A leucine on one helix of the target, an AraC family transcriptional regulator from bacteria, meets a cluster of hydrophobic side chains from an 82-residue minibinder. Elsewhere, the binder's strand pairs with a target strand. All structures and binding effects here are computed from modelled interfaces, not measured.

Target: MSNKLPDEEVKLRRHHLVRCMKNFKTDIYFVSTFEPSTKSVDLLTVETFAGTVCKQTDSEMPKEWTINRGLYASFRYEGEWEHYPEWARNLYLMELPARGLARVNGSDIERFYYNENFVEIDSNNIVCEIFIPVRPV

Starting binder: MFKSKSDKYGRGRYEISLSDLLEFVDENKDELKKRAKSKEDLKKIVEEFIDSFFPEVMKNPKNKKKIDKELSKFLEELLKDF

Each candidate is made from the incumbent, the best design so far, and compared with it. Mutations carry forward only when a candidate takes its place. Residues are the binder's unless marked as the target's.

What are F to R at position 49 and S to A at position 52 likely to do to binding? Likely diminish it greatly. In helix 2, F49 lies against target Y92 and that leucine, L93. Arginine keeps only the leucine, while A52 loses a hydrogen bond to target R103. Charge probably suits the hydrophobic patch poorly, though either mutation could be responsible.

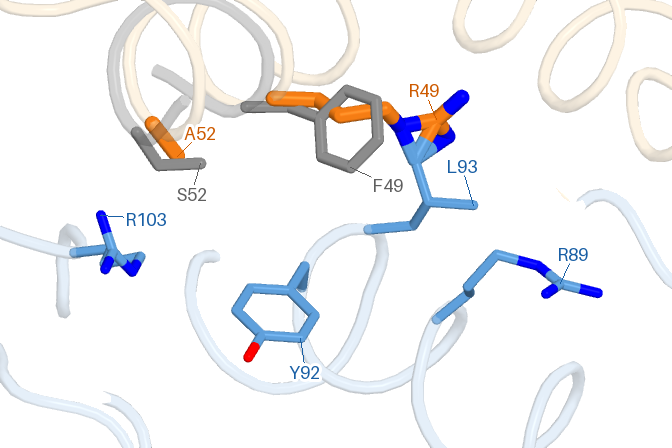
F to R at position 49 and S to A at position 52, old side chains gray and new orange, with target Y92, L93 and R103 in blue. The close-ups each come from a single predicted structure, whose polar contacts are dashed; a bond that most other predictions lack is treated as absent in the text.

Good or bad for binding: E to G at position 31, F to L at position 53 and E to Q at position 70? Predicted to be bad. F53, in helix 2, spans target F34, L44 and Y92, but leucine reaches only the first. G31 nearly loses target M94. Lost packing may outweigh removing a like charge beside target D42.

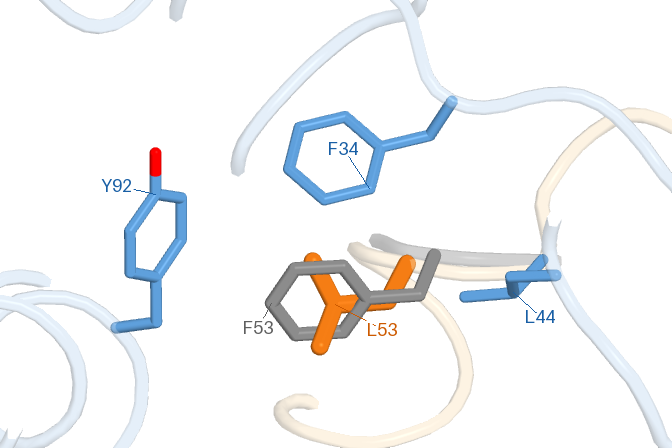
F to L at position 53, with target F34, L44 and Y92.

Could you say whether the binder attaches better after S to K at position 17, E to S at position 27 and F to I at position 53? No, it is predicted to attach less well. K17 gains target L43, but S27 leaves target M1, and I53 keeps only target F34. An aliphatic side chain may cover too little here.

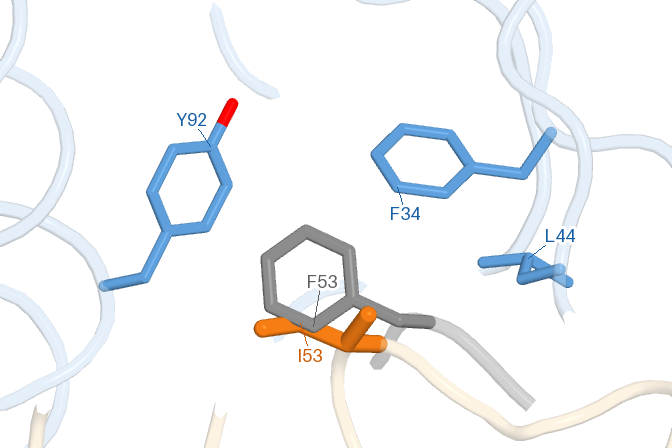
F to I at position 53, with target F34, L44 and Y92.

What are K to Y at position 3 and G to L at position 12 likely to do to binding? Likely enhance it, and this candidate becomes the incumbent. Y3, in the opening loop, meets target E64. On the strand, L12 keeps the backbone hydrogen bond to target T48 and adds a side chain against target R13 and R14. Either addition could help by burying more surface.

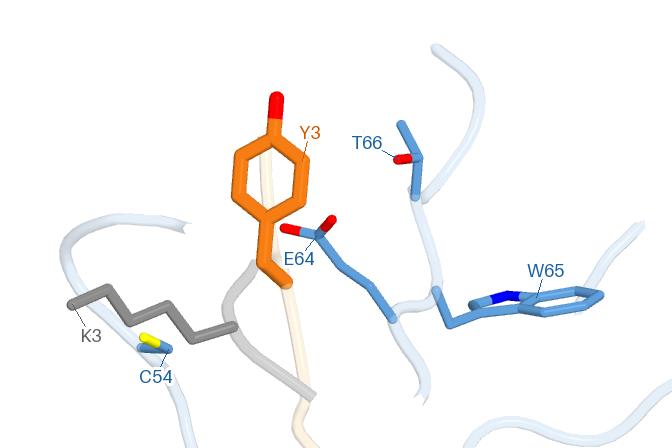
K to Y at position 3, the old binder laid onto the new pose, with target E64 and W65.

Good or bad for binding: L to H at position 32 and I to V at position 45? Very bad, by prediction. H32, in helix 1, still touches target L93 and M94, and V45 still touches target P97, so these contacts don't explain the drop. Polar histidine or shorter valine may fit this hydrophobic surface less well.

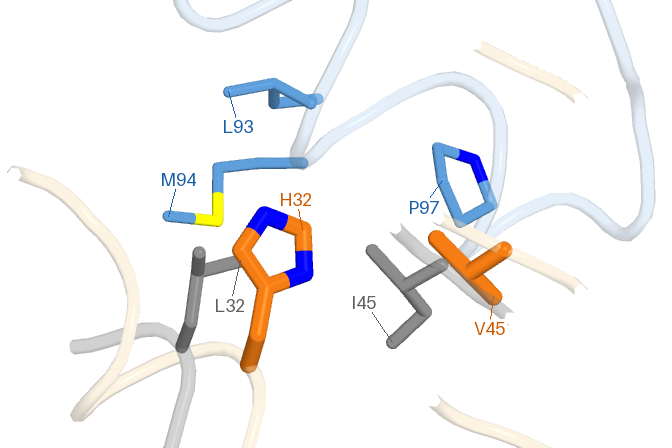
L to H at position 32 and I to V at position 45, with target L93, M94 and P97.

Does the binder attach better after K to S at position 5 and F to R at position 49? No, predicted attachment is far weaker. The incumbent's K5 touches target C54, but the candidate has no reliable placement to compare. A second large loss involving R49 casts suspicion on the arginine.

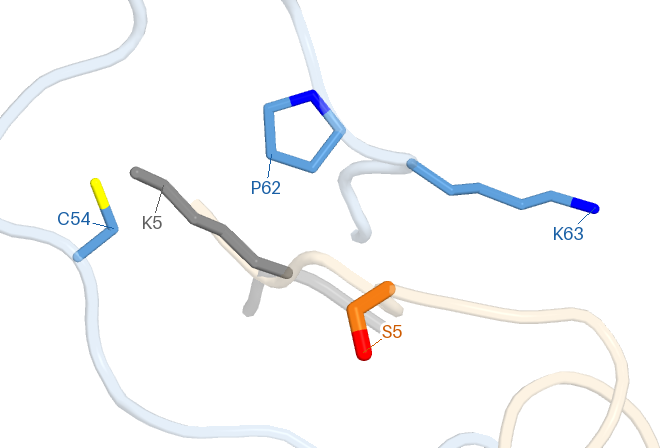
K to S at position 5, laid onto the earlier pose, with target C54, P62 and K63.

What are Y to F at position 14, E to D at position 56 and E to V at position 70 likely to do to binding? Likely nothing. F14 keeps the strand's contacts with target P6, V10 and V46, suggesting the hydroxyl is dispensable. D56 mostly loses target P36, while V70 removes the like charge near target D42. These effects may be small or cancel.

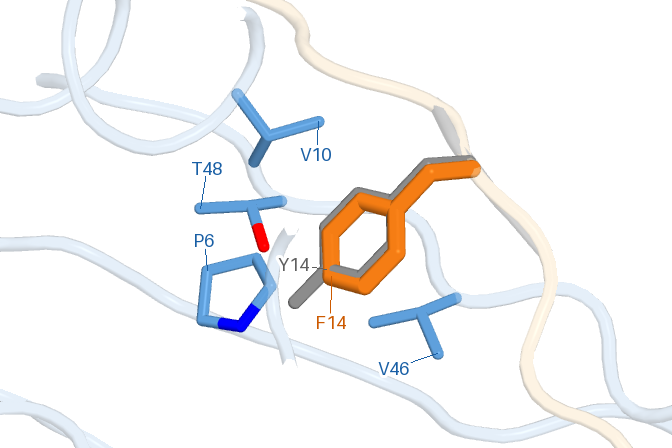
Y to F at position 14, with target P6, V10 and V46.

Good or bad for binding: Y to N at position 3 and E to I at position 15? Neither, as modelled. The binder shifts, and N3 loses target E64. I15 gives up a hydrogen bond to target S37 and a salt bridge to target K39, but new packing against target L43 and T45 may compensate.

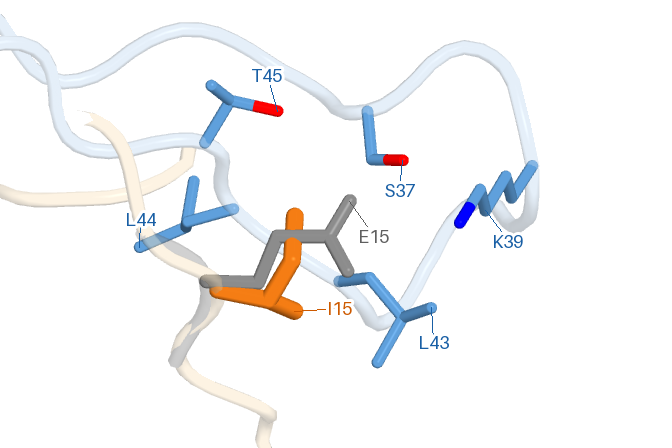
E to I at position 15, with target S37, K39, L43 and T45.

Would you say the binder attaches better after S to Q at position 4 and L to M at position 32? No, it is expected to attach about as before. Q4 reaches target F49 and W65, while F53 loses target Y92. Methionine, flexible and hydrophobic, preserves leucine's contacts with target L93 and M94.

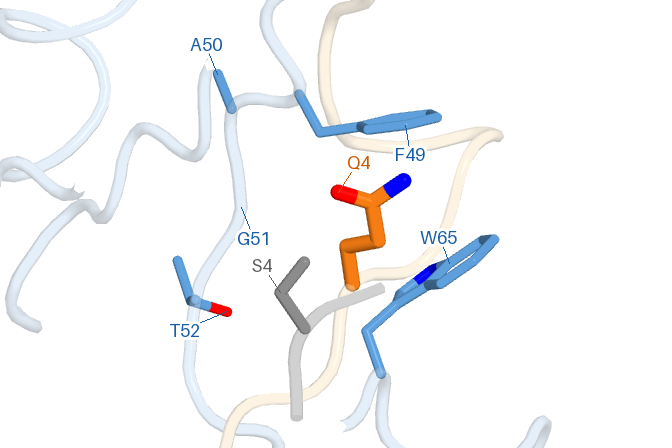
S to Q at position 4, with target F49 and W65.

What are L to V at position 21 and L to F at position 32 likely to do to binding? Likely diminish it sharply. No dependable arrangement emerges, so the cause is uncertain. A rigid ring may crowd target L93 and M94, or shortening L21, which only grazes the target, may disturb the binder's fold.

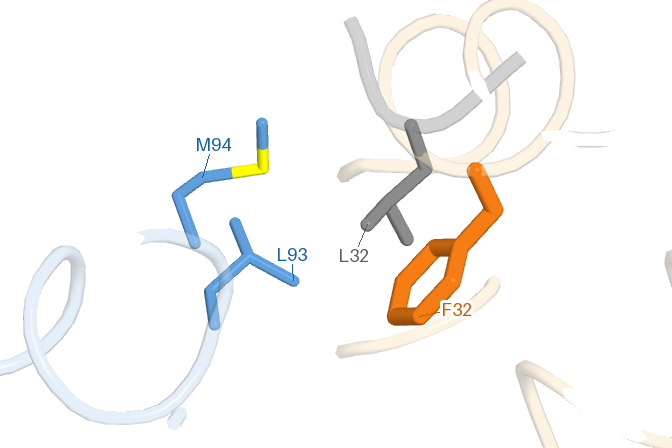
L to F at position 32, with target L93 and M94.

Good or bad for binding: S to E at position 4 and L to V at position 12? Predicted to be good, and both join the incumbent. E4 has no consistent partner and V12 keeps leucine's contacts, which explains little. Valine's preference for strands may help. Elsewhere, D20 meets target K4, and R11 no longer sits near the like charge of target K63.

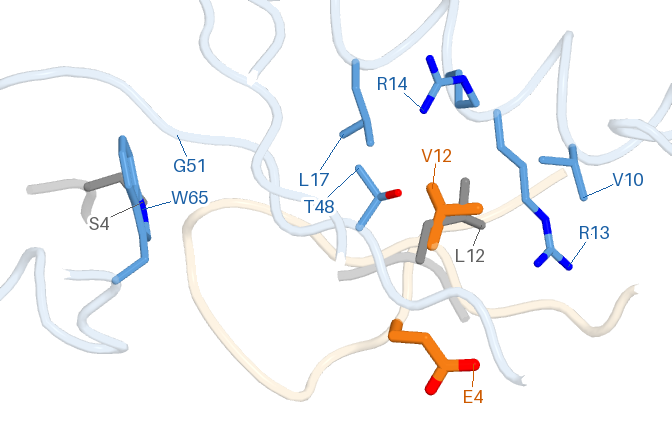
L to V at position 12 and S to E at position 4, with target R13, R14, T48 and W65.

Could you say whether the binder attaches better after F to T at position 24 and E to D at position 48? No, computed attachment is weaker. In helix 1, F24 covers target M1, L5, R89, N90 and L93, a surface threonine scarcely reaches. D48 loses target A102 and the salt bridge to target R135. Both replacements may be too short.

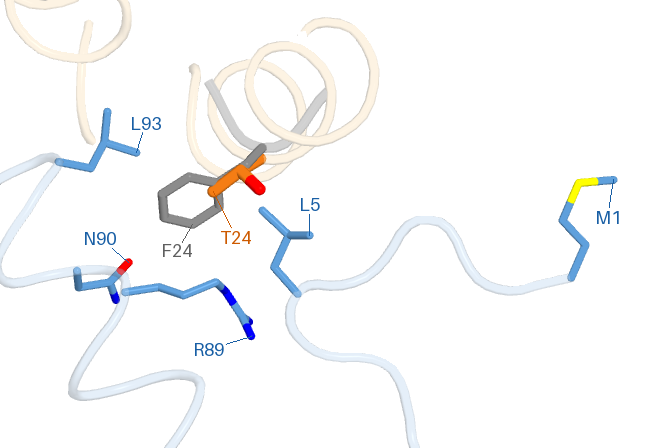
F to T at position 24, with target M1, L5, R89, N90 and L93.

What are E to L at position 27 and S to D at position 52 likely to do to binding? Likely diminish it greatly. L27 trades hydrogen bonds to the backbone of target M1 and S2 for contact with target N3. D52 still touches target R103 but loses the backbone hydrogen bond and, despite the opposite charge, forms no salt bridge. Either loss could matter.

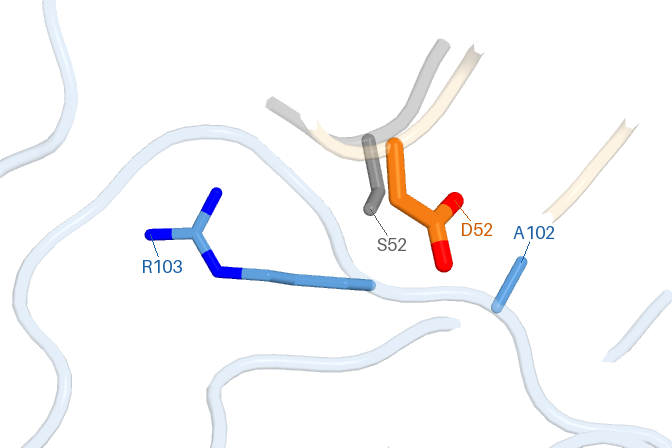
S to D at position 52, with target A102 and R103.

Good or bad for binding: E to V at position 27 and F to I at position 49? Very bad, the prediction says, with no trustworthy placement. Valine cannot make glutamate's side-chain hydrogen bonds, and isoleucine offers no ring to target Y92 and L93. Hydrophobicity alone may not suffice at position 49.

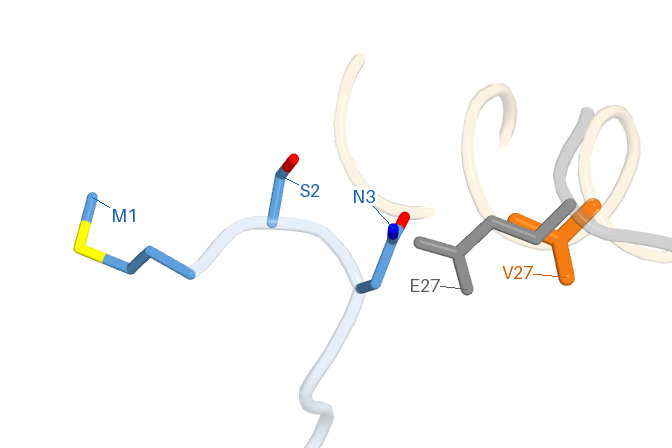
E to V at position 27, with target M1, S2 and N3.

Does the binder attach better after Y to R at position 3 and F to I at position 53? No, it is modelled to attach less well. Y3 has no steady partner in this incumbent, whereas R3 gains a salt bridge to target E64 and a backbone hydrogen bond to target T52. But I53 loses target F34, Y92 and R103, which probably costs more.

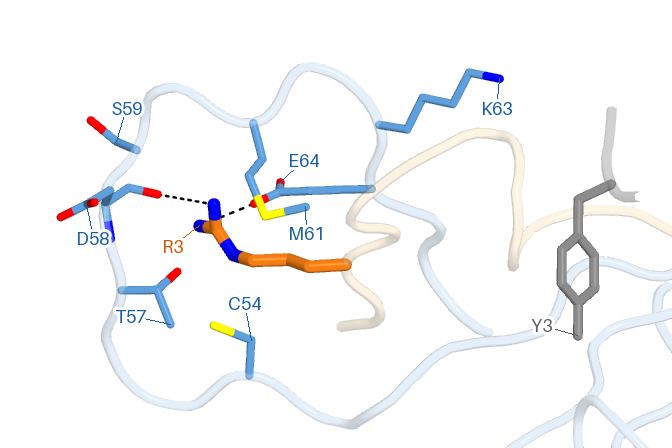
Y to R at position 3, the old binder laid onto the new pose, with target C54 and E64.

What are Y to V at position 3 and I to L at position 67 likely to do to binding? Likely nothing. V3 finds target Y29, while L67, in helix 3, leaves target D42 and only brushes target V41. These contacts seem either minor or evenly traded.

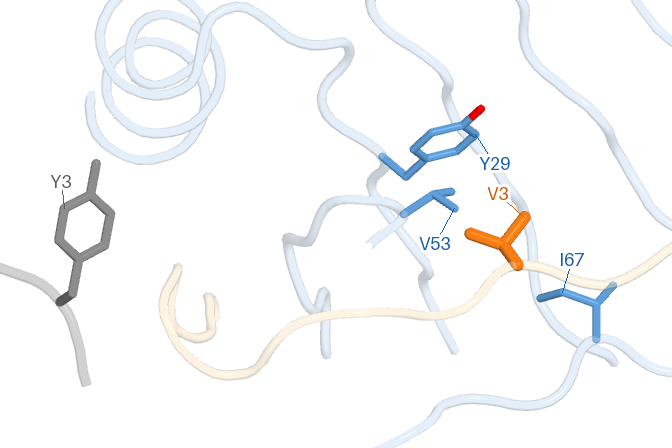
Y to V at position 3, the old binder laid onto the new pose, with target Y29, V53 and I67.

Good or bad for binding: I to L at position 16, F to Y at position 24 and S to G at position 52? Good, by prediction, and all three are kept. L16 preserves the strand pairing and swaps packing against target L5 for target F34 and L44. Y24 loses target M1 and L5 but keeps target R89 and L93, adding a hydrogen bond to the backbone of target N90. G52 retains the backbone hydrogen bond to target R103. Better hydrophobic fit or the new bond may help, but no mutation is tested alone.

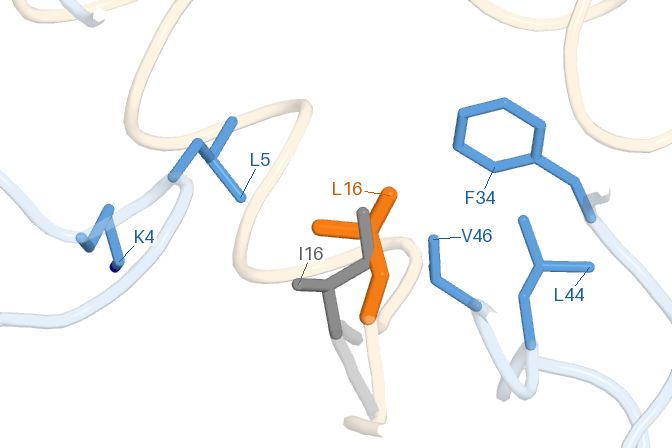
I to L at position 16, with target L5, F34, L44 and V46.

This candidate is the best overall, with a confidently modelled interface and far better predicted binding than the start. It carries Y3, E4, V12, L16, Y24 and G52.

Final binder: MFYEKSDKYGRVRYELSLSDLLEYVDENKDELKKRAKSKEDLKKIVEEFIDGFFPEVMKNPKNKKKIDKELSKFLEELLKDF

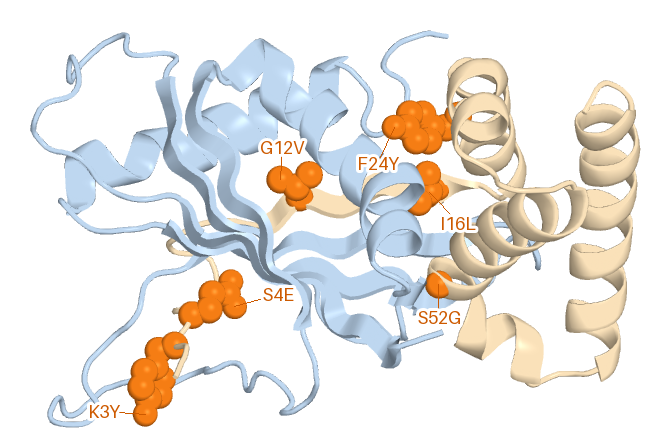
The final complex, target pale blue and binder pale orange, with side chains that differ from the start as orange spheres.

Because mutations always come in groups, what this target wants remains an inference. The predictions favor a strand paired with target L44, V46 and T48, bearing valine at position 12, an aromatic ring at 14 and leucine at 16. On the helices, they favor tyrosine at 24, leucine or methionine at 32, and phenylalanine at 49 and 53, covering the hydrophobic surface around target F34, Y92, L93 and M94. Glycine or serine at 52 keeps the backbone hydrogen bond to target R103, and glutamate at 48 reaches target R135.

Positions 3, 15, 67 and 70 appear more forgiving. The predictions argue against removing the rings at 24, 49 or 53 and, less certainly, against histidine or phenylalanine at 32, hydrophobic residues at 27, and aspartate at 52.